# Designing a nanobody against the toxin RelE

The target is the addiction module toxin RelE from Sphingomonas.

Target sequence: MSRIDWTVPALEDLRAIDRWLHKNATPDVAVSIITRIRARARFLEDFPHGGRPHRDGLRILRVIGTSYLIRYRIVADAVQVLRVHHEREDWFVEP

Starting nanobody, numbered sequentially along the chain: EVQLVESGGGLVQAGGSLRLSCVASGIGANIDDMAWYRQPPGNERDWVATIADESIEYADSVKGRFTVSRDNAKNTLYLQMNSLEPEDTATYYCWDMDKDIWGQGTLVTVSS

All structures here are computed, and whether a mutation strengthens, weakens or maintains binding is a prediction, not a measurement.

1. The nanobody mutation Thr50→Asn, in CDR2, gives a poorer predicted binder. Threonine only grazes the target's His49, Pro53 and Arg59, whereas the asparagine amide hydrogen-bonds to the His49 backbone. The added bond does not explain the decline, and the starting sequence remains the working design.

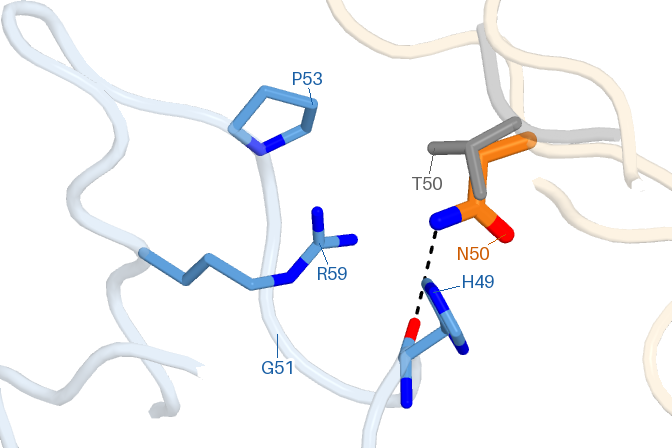
Thr50→Asn beside target His49, Gly51, Pro53 and Arg59, with the old side chain gray, the new one orange and target residues blue. Throughout, dashed lines are the polar contacts of just the one model drawn; some don't hold up in repeat predictions, and the text doesn't count them.

2. Ser55→Gly in CDR2 with Asp100→Arg in CDR3 is predicted to diminish binding sharply. Ser55 lies against the target's Pro53, while Asp100 forms a salt bridge with target Arg40 and touches Ile64. The mutant has no reliable modelled placement. Repulsion between arginines is a plausible cause, although glycine also removes a side chain from the interface.

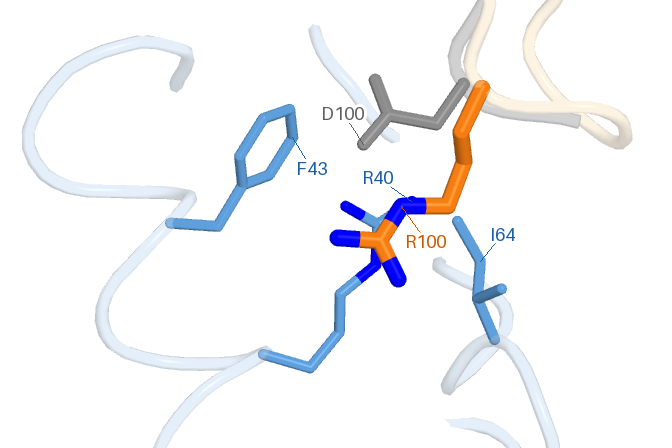
Asp100→Arg, overlaid on the earlier design's pose, near target Arg40, Phe43 and Ile64.

3. Met97→Thr with Asp100→Gln, both in CDR3, is predicted to boost binding, and this mutant becomes the working design. Methionine touches the target's Gly51 and Arg52; the smaller threonine keeps the Arg52 contact. Gln100 retains the Ile64 contact, replaces the Arg40 salt bridge with a hydrogen bond and also bonds to the target backbone at Arg62. Nanobody Trp95 gains a bond to the target's Gly50 backbone, while Asp33 loses its salt bridge to Arg52. Glutamine's ability to both donate and accept hydrogen bonds may help, but neither mutation is tested alone.

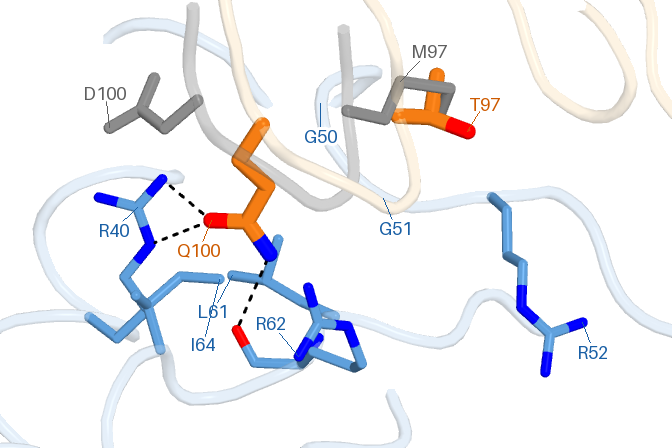
Met97→Thr and Asp100→Gln with target Arg40, Gly50, Gly51, Arg52, Leu61, Arg62 and Ile64.

4. With Thr50→Asn in this new background, predicted binding is reduced. Threonine now rests against the target's Pro53, whereas asparagine only brushes that ring and nearby His49, Gly51 and Arg59. Here the amide seems to surrender a nonpolar contact without finding a bonding partner.

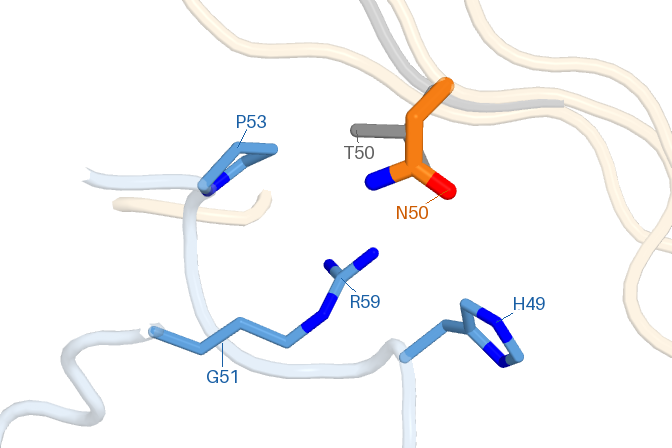
Thr50→Asn near target His49, Gly51, Pro53 and Arg59.

5. The CDR1 mutant Asp33→Ile is expected to be a much weaker binder. Aspartate sits against the target's Arg52, and with isoleucine the complex cannot be modelled with confidence. A branched, hydrophobic side chain may be a poor neighbour for this charged group.

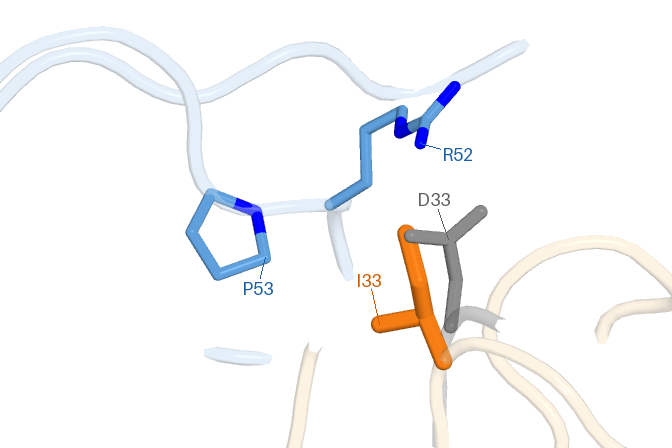
Asp33→Ile beside target Arg52 and Pro53.

6. Ile31→Val in CDR1 with Gln100→Glu yields a far poorer predicted binder. Ile31 has no consistent contact with the target, whereas Gln100 bonds to Arg40 and the Arg62 backbone. No dependable binding arrangement emerges for the mutant. Glutamate's inability to donate a hydrogen bond is a likely factor, though valine could also disturb CDR1.

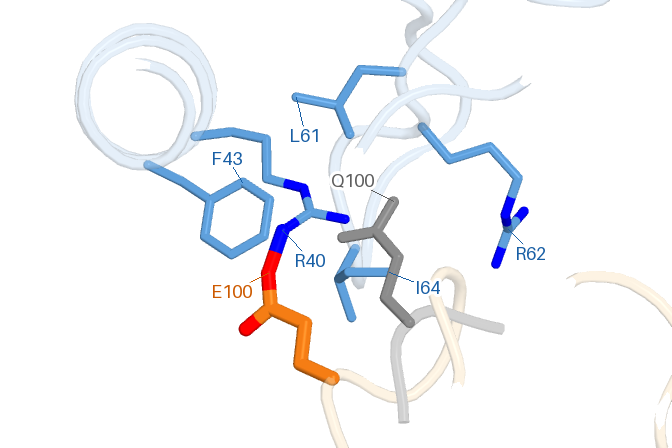
Gln100→Glu among target Arg40, Phe43, Leu61, Arg62 and Ile64.

7. The combination of Thr50→Asn and Ser55→Tyr is predicted to bind more tightly and becomes the working design. Ser55 has no lasting contact at this stage, but the tyrosine ring spreads across the target's Pro53, His54 and Arg55. Asn50 keeps threonine's Pro53 contact and adds hydrogen bonds to the target backbone at His49 and Gly51. Since asparagine alone is unfavorable in this background (mutant 4), the gain appears to need tyrosine, either for its own contacts or for helping to seat the amide.

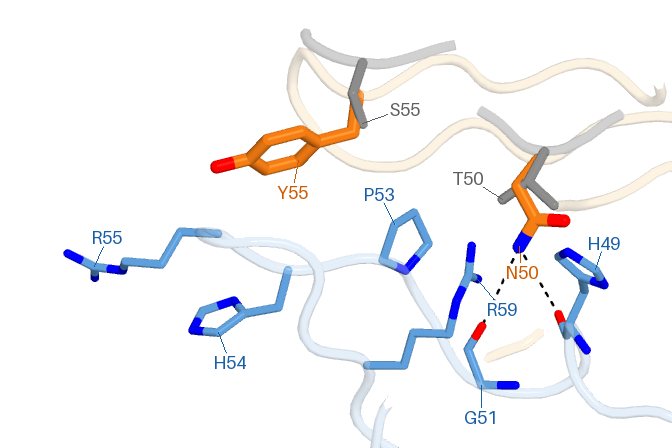
Thr50→Asn and Ser55→Tyr along target His49, Gly51, Pro53, His54, Arg55 and Arg59.

8. With Tyr55→Asp and Gln100→Asp, predicted binding is greatly reduced. Asp55 reaches the target's Pro53 but no longer His54 or Arg55. Asp100 loses glutamine's hydrogen bonds and merely skims target Arg40, Phe43 and Ile64. Acidic residues might seem suited to this arginine-rich surface, but neither short side chain forms a salt bridge here.

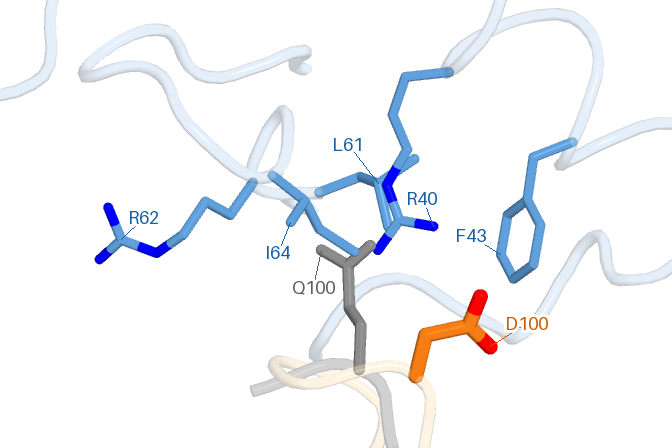
Gln100→Asp near target Arg40, Phe43, Leu61, Arg62 and Ile64.

9. The CDR3 mutation Asp98→Ser is predicted to diminish binding severely. Asp98 holds the target's Arg62 through both a side-chain salt bridge and a hydrogen bond from its own backbone. Serine keeps neither and makes only glancing contact with Arg52, Arg62 and Ile64. Losing even the backbone bond suggests that the side chain helps to position the loop.

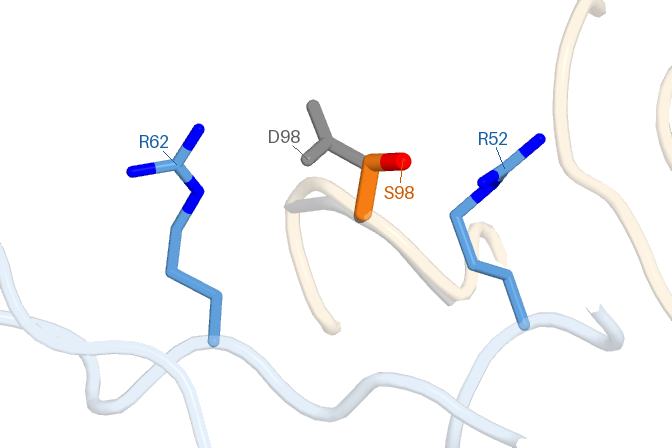
Asp98→Ser beside target Arg52 and Arg62.

10. Asn50→Thr with Gln100→Asp is expected to be a far weaker binder. Each residue keeps a nonpolar contact, with target Pro53 and Ile64 respectively, but loses its hydrogen bonds. The backbone bonds linking nanobody Trp95 to target Gly50 and nanobody Asp98 to target Arg62 also disappear. These positions therefore seem to support a shared network, though their contributions cannot be separated.

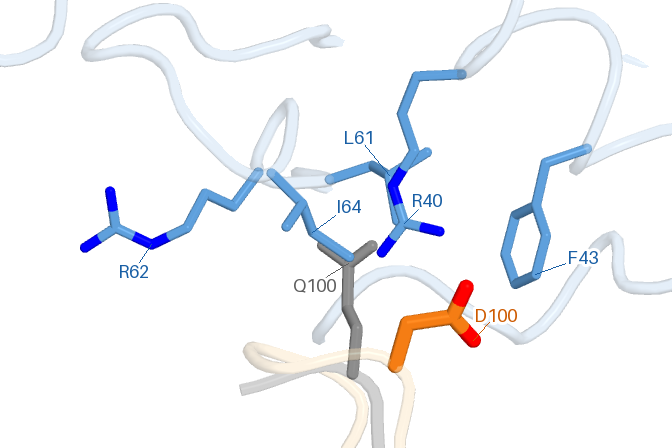
Gln100→Asp with target Arg40, Phe43, Leu61, Arg62 and Ile64.

11. Asn50→Thr with Gln100→Glu is predicted to bind much more weakly. Glutamate forms a salt bridge with the target's Arg40 but gives up the Arg62 backbone and Ile64. Position 50 again loses its hydrogen bonds, and the same Trp95 and Asp98 bonds are lost. The charge pair apparently cannot make up for this network.

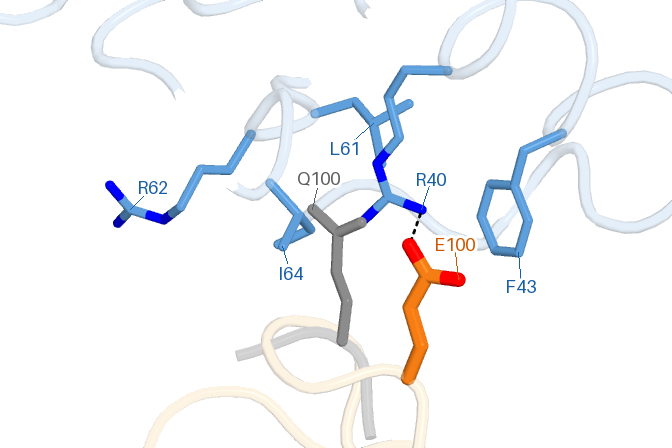
Gln100→Glu with target Arg40, Phe43, Leu61, Arg62 and Ile64.

12. For Thr97→Asn, predicted binding is greatly reduced. The residue trades its contact with target Arg52 for a hydrogen bond to the Gly50 backbone. Across the interface, nanobody Asn50 loses its bond to Gly51, and both Asn50 and Ala52 leave the target's Pro53. The new bond in CDR3 may come at the expense of the fit of CDR2.

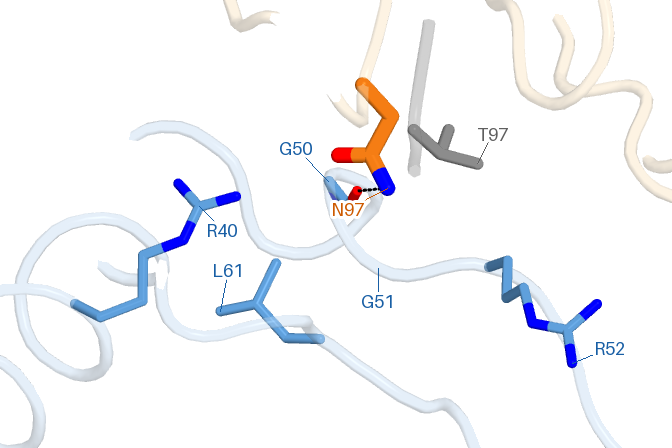
Thr97→Asn near target Arg40, Gly50, Gly51, Arg52 and Leu61.

13. Asp33→Glu with the CDR2 mutation Asp53→Tyr gives a much poorer predicted binder. The longer Glu33 adds a salt bridge to the target's Arg52, while Tyr53 loses aspartate's bridge to that arginine and finds no stable partner. Nanobody Asn50 shifts a hydrogen bond from the target's Gly51 backbone to Arg59. These exchanges do not clearly account for so large a decline.

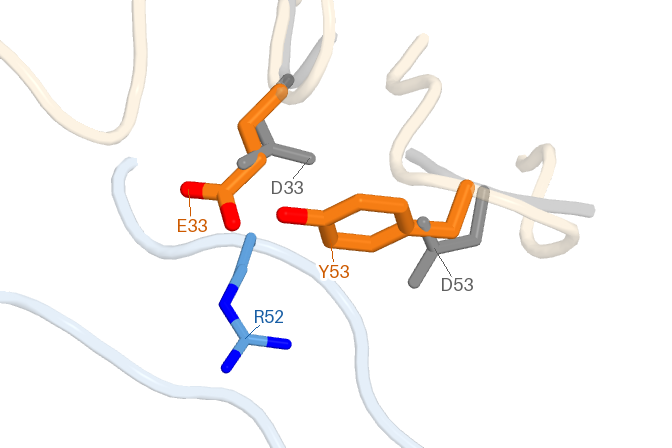
Asp33→Glu and Asp53→Tyr around target Arg52.

14. Asp33→Ser makes a better predicted binder and is adopted as the working design. Serine touches the target's Arg52 just as aspartate does, so the differences lie elsewhere. Nanobody Tyr55 gains a hydrogen bond to the Arg55 backbone, and Trp95 and Thr97 settle against target Gly50. A smaller polar residue may allow a closer fit, outweighing losses that include the Asn50 bond to Gly51 and the Asp98 salt bridge to Arg62.

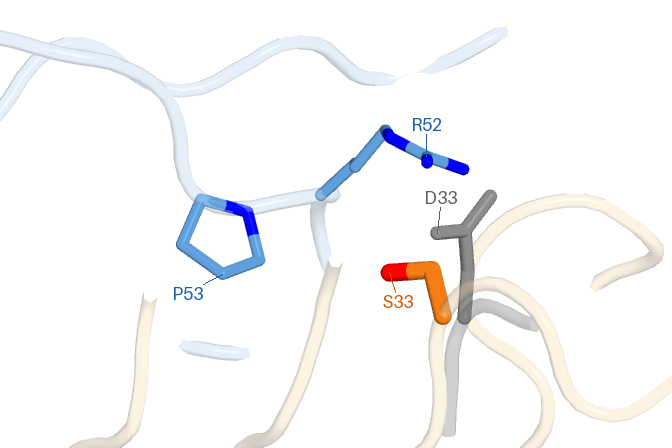
Asp33→Ser beside target Arg52 and Pro53.

15. Ala52→Trp with Glu57→Gln, both in CDR2, is predicted to diminish binding drastically. Ala52 sits against the target's Pro53, and Glu57 pairs with target Arg59. The mutant cannot be placed convincingly. Tryptophan may be too bulky for the space, and glutamine removes the charge needed for the salt bridge; either could be responsible.

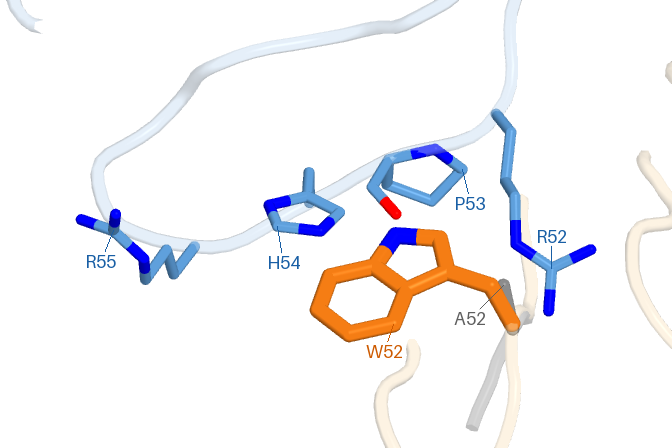
Ala52→Trp, overlaid on the earlier design's pose, near target Arg52, Pro53, His54 and Arg55.

16. Thr97→Tyr with Gln100→Glu is expected to be a much weaker binder. Tyrosine extends threonine's contact with target Gly50 and Gly51 to Arg52 and Pro53, and bonds to the His49 backbone. Glutamate forms salt bridges with Arg40 and Arg62 but loses Leu61 and the Arg62 backbone. Meanwhile, nanobody Tyr37 parts from target Phe47 and Gly50, and Ser33 from Arg52. The mutated residues may be making their new contacts by displacing their neighbours.

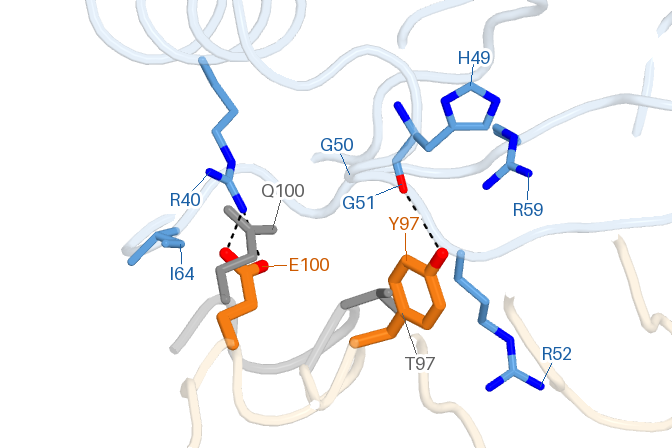
Thr97→Tyr and Gln100→Glu with target Arg40, His49, Gly50, Gly51, Arg52, Arg59 and Ile64.

17. With Asp98→Tyr and Lys99→Arg in CDR3, predicted binding is essentially unchanged, and the working design stays as it is. Tyr98 gives up aspartate's salt bridge, now with target Arg52, but lies against Arg62 and keeps its own backbone bonded to that residue. Position 99 stays marginal with either side chain. Comparison with mutant 9 suggests that holding Arg62 matters more than negative charge.

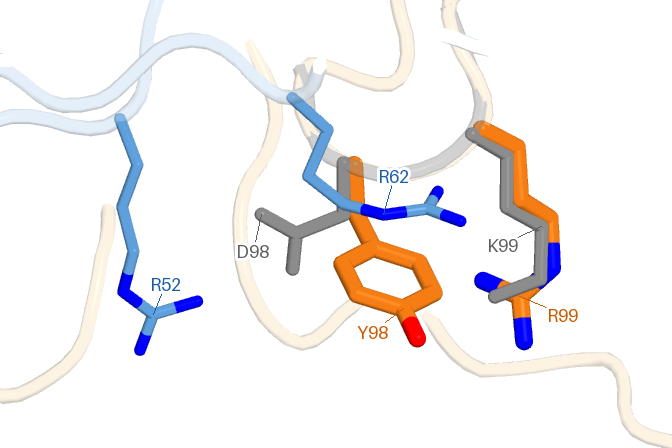
Asp98→Tyr and Lys99→Arg near target Arg52 and Arg62.

18. Tyr55→Asn with Asp98→Asn is predicted to bind far more weakly. Asn55 loses tyrosine's hold on the target strand from Pro53 to Arg55. Asn98, like serine earlier, keeps neither the salt bridge nor the backbone bond to Arg62, and nanobody Gln100 slips away from target Leu61. Both mutations plausibly contribute.

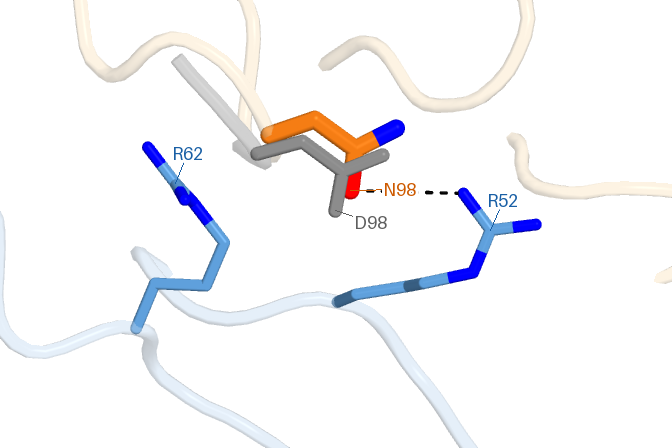
Asp98→Asn beside target Arg52 and Arg62.

19. After Asp53→Gln, predicted binding is about the same, and the mutation is not carried forward. Glutamine makes only faint contact with the target's Arg52, where aspartate forms a salt bridge. That bridge therefore appears dispensable, and its loss alone is unlikely to explain mutant 13.

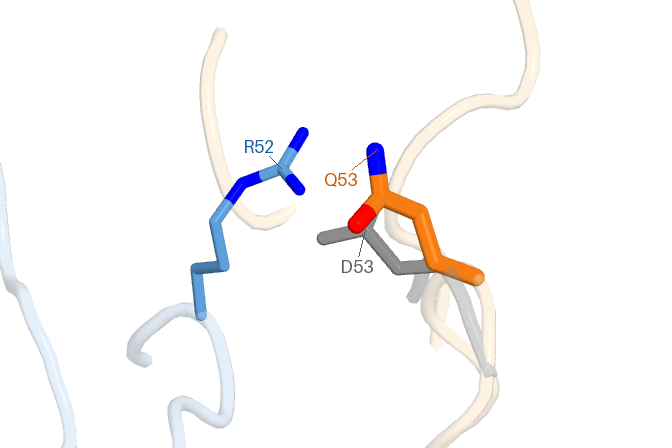
Asp53→Gln beside target Arg52.

The best design overall is mutant 14, which carries Asp33→Ser, Thr50→Asn, Ser55→Tyr, Met97→Thr and Asp100→Gln. It is a far better predicted binder than the starting nanobody, and its interface is modelled with confidence.

Final sequence: EVQLVESGGGLVQAGGSLRLSCVASGIGANIDSMAWYRQPPGNERDWVANIADEYIEYADSVKGRFTVSRDNAKNTLYLQMNSLEPEDTATYYCWDTDKQIWGQGTLVTVSS

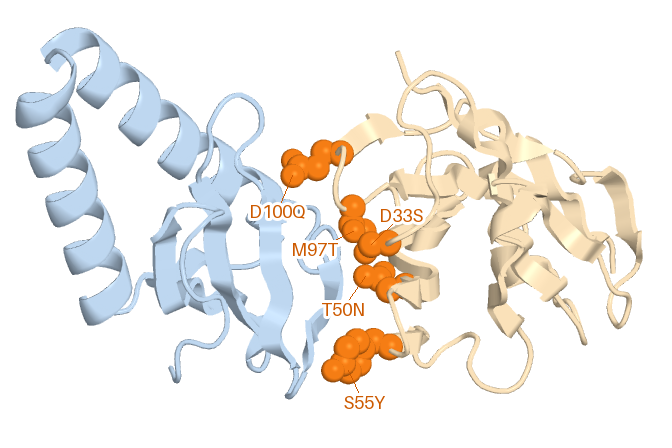
The whole final complex, with the target pale blue, the nanobody pale orange and side chains that differ from the start as orange spheres.

For this RelE surface, the predictions favor close fit and hydrogen bonds involving the backbone over added charge. In CDR3, they favor glutamine at 100, linking the target's Arg40, Leu61, Arg62 and Ile64; aspartate or perhaps tyrosine at 98, holding Arg62; and compact threonine at 97, against Gly50 and Gly51. They also favor small, polar serine at 33 beside target Arg52, and tyrosine at 55 along Pro53 to Arg55. Asparagine at 50, bonded to the target's His49 backbone, is favored only alongside that tyrosine.

Nanobody Tyr37, Arg45, Trp47, Trp95 and Trp102 cover the target's Phe43, Phe47, His49 and Gly50, although these positions are never varied. Ala52 and Glu57 are best retained, while position 53 tolerates glutamine. The predictions argue against isoleucine at 33, asparagine at 97 and small neutral polar residues at 98. On the evidence of paired mutations, they also discourage bulk at 52 or 97, short polar replacements for Tyr55, and either charge in place of Gln100.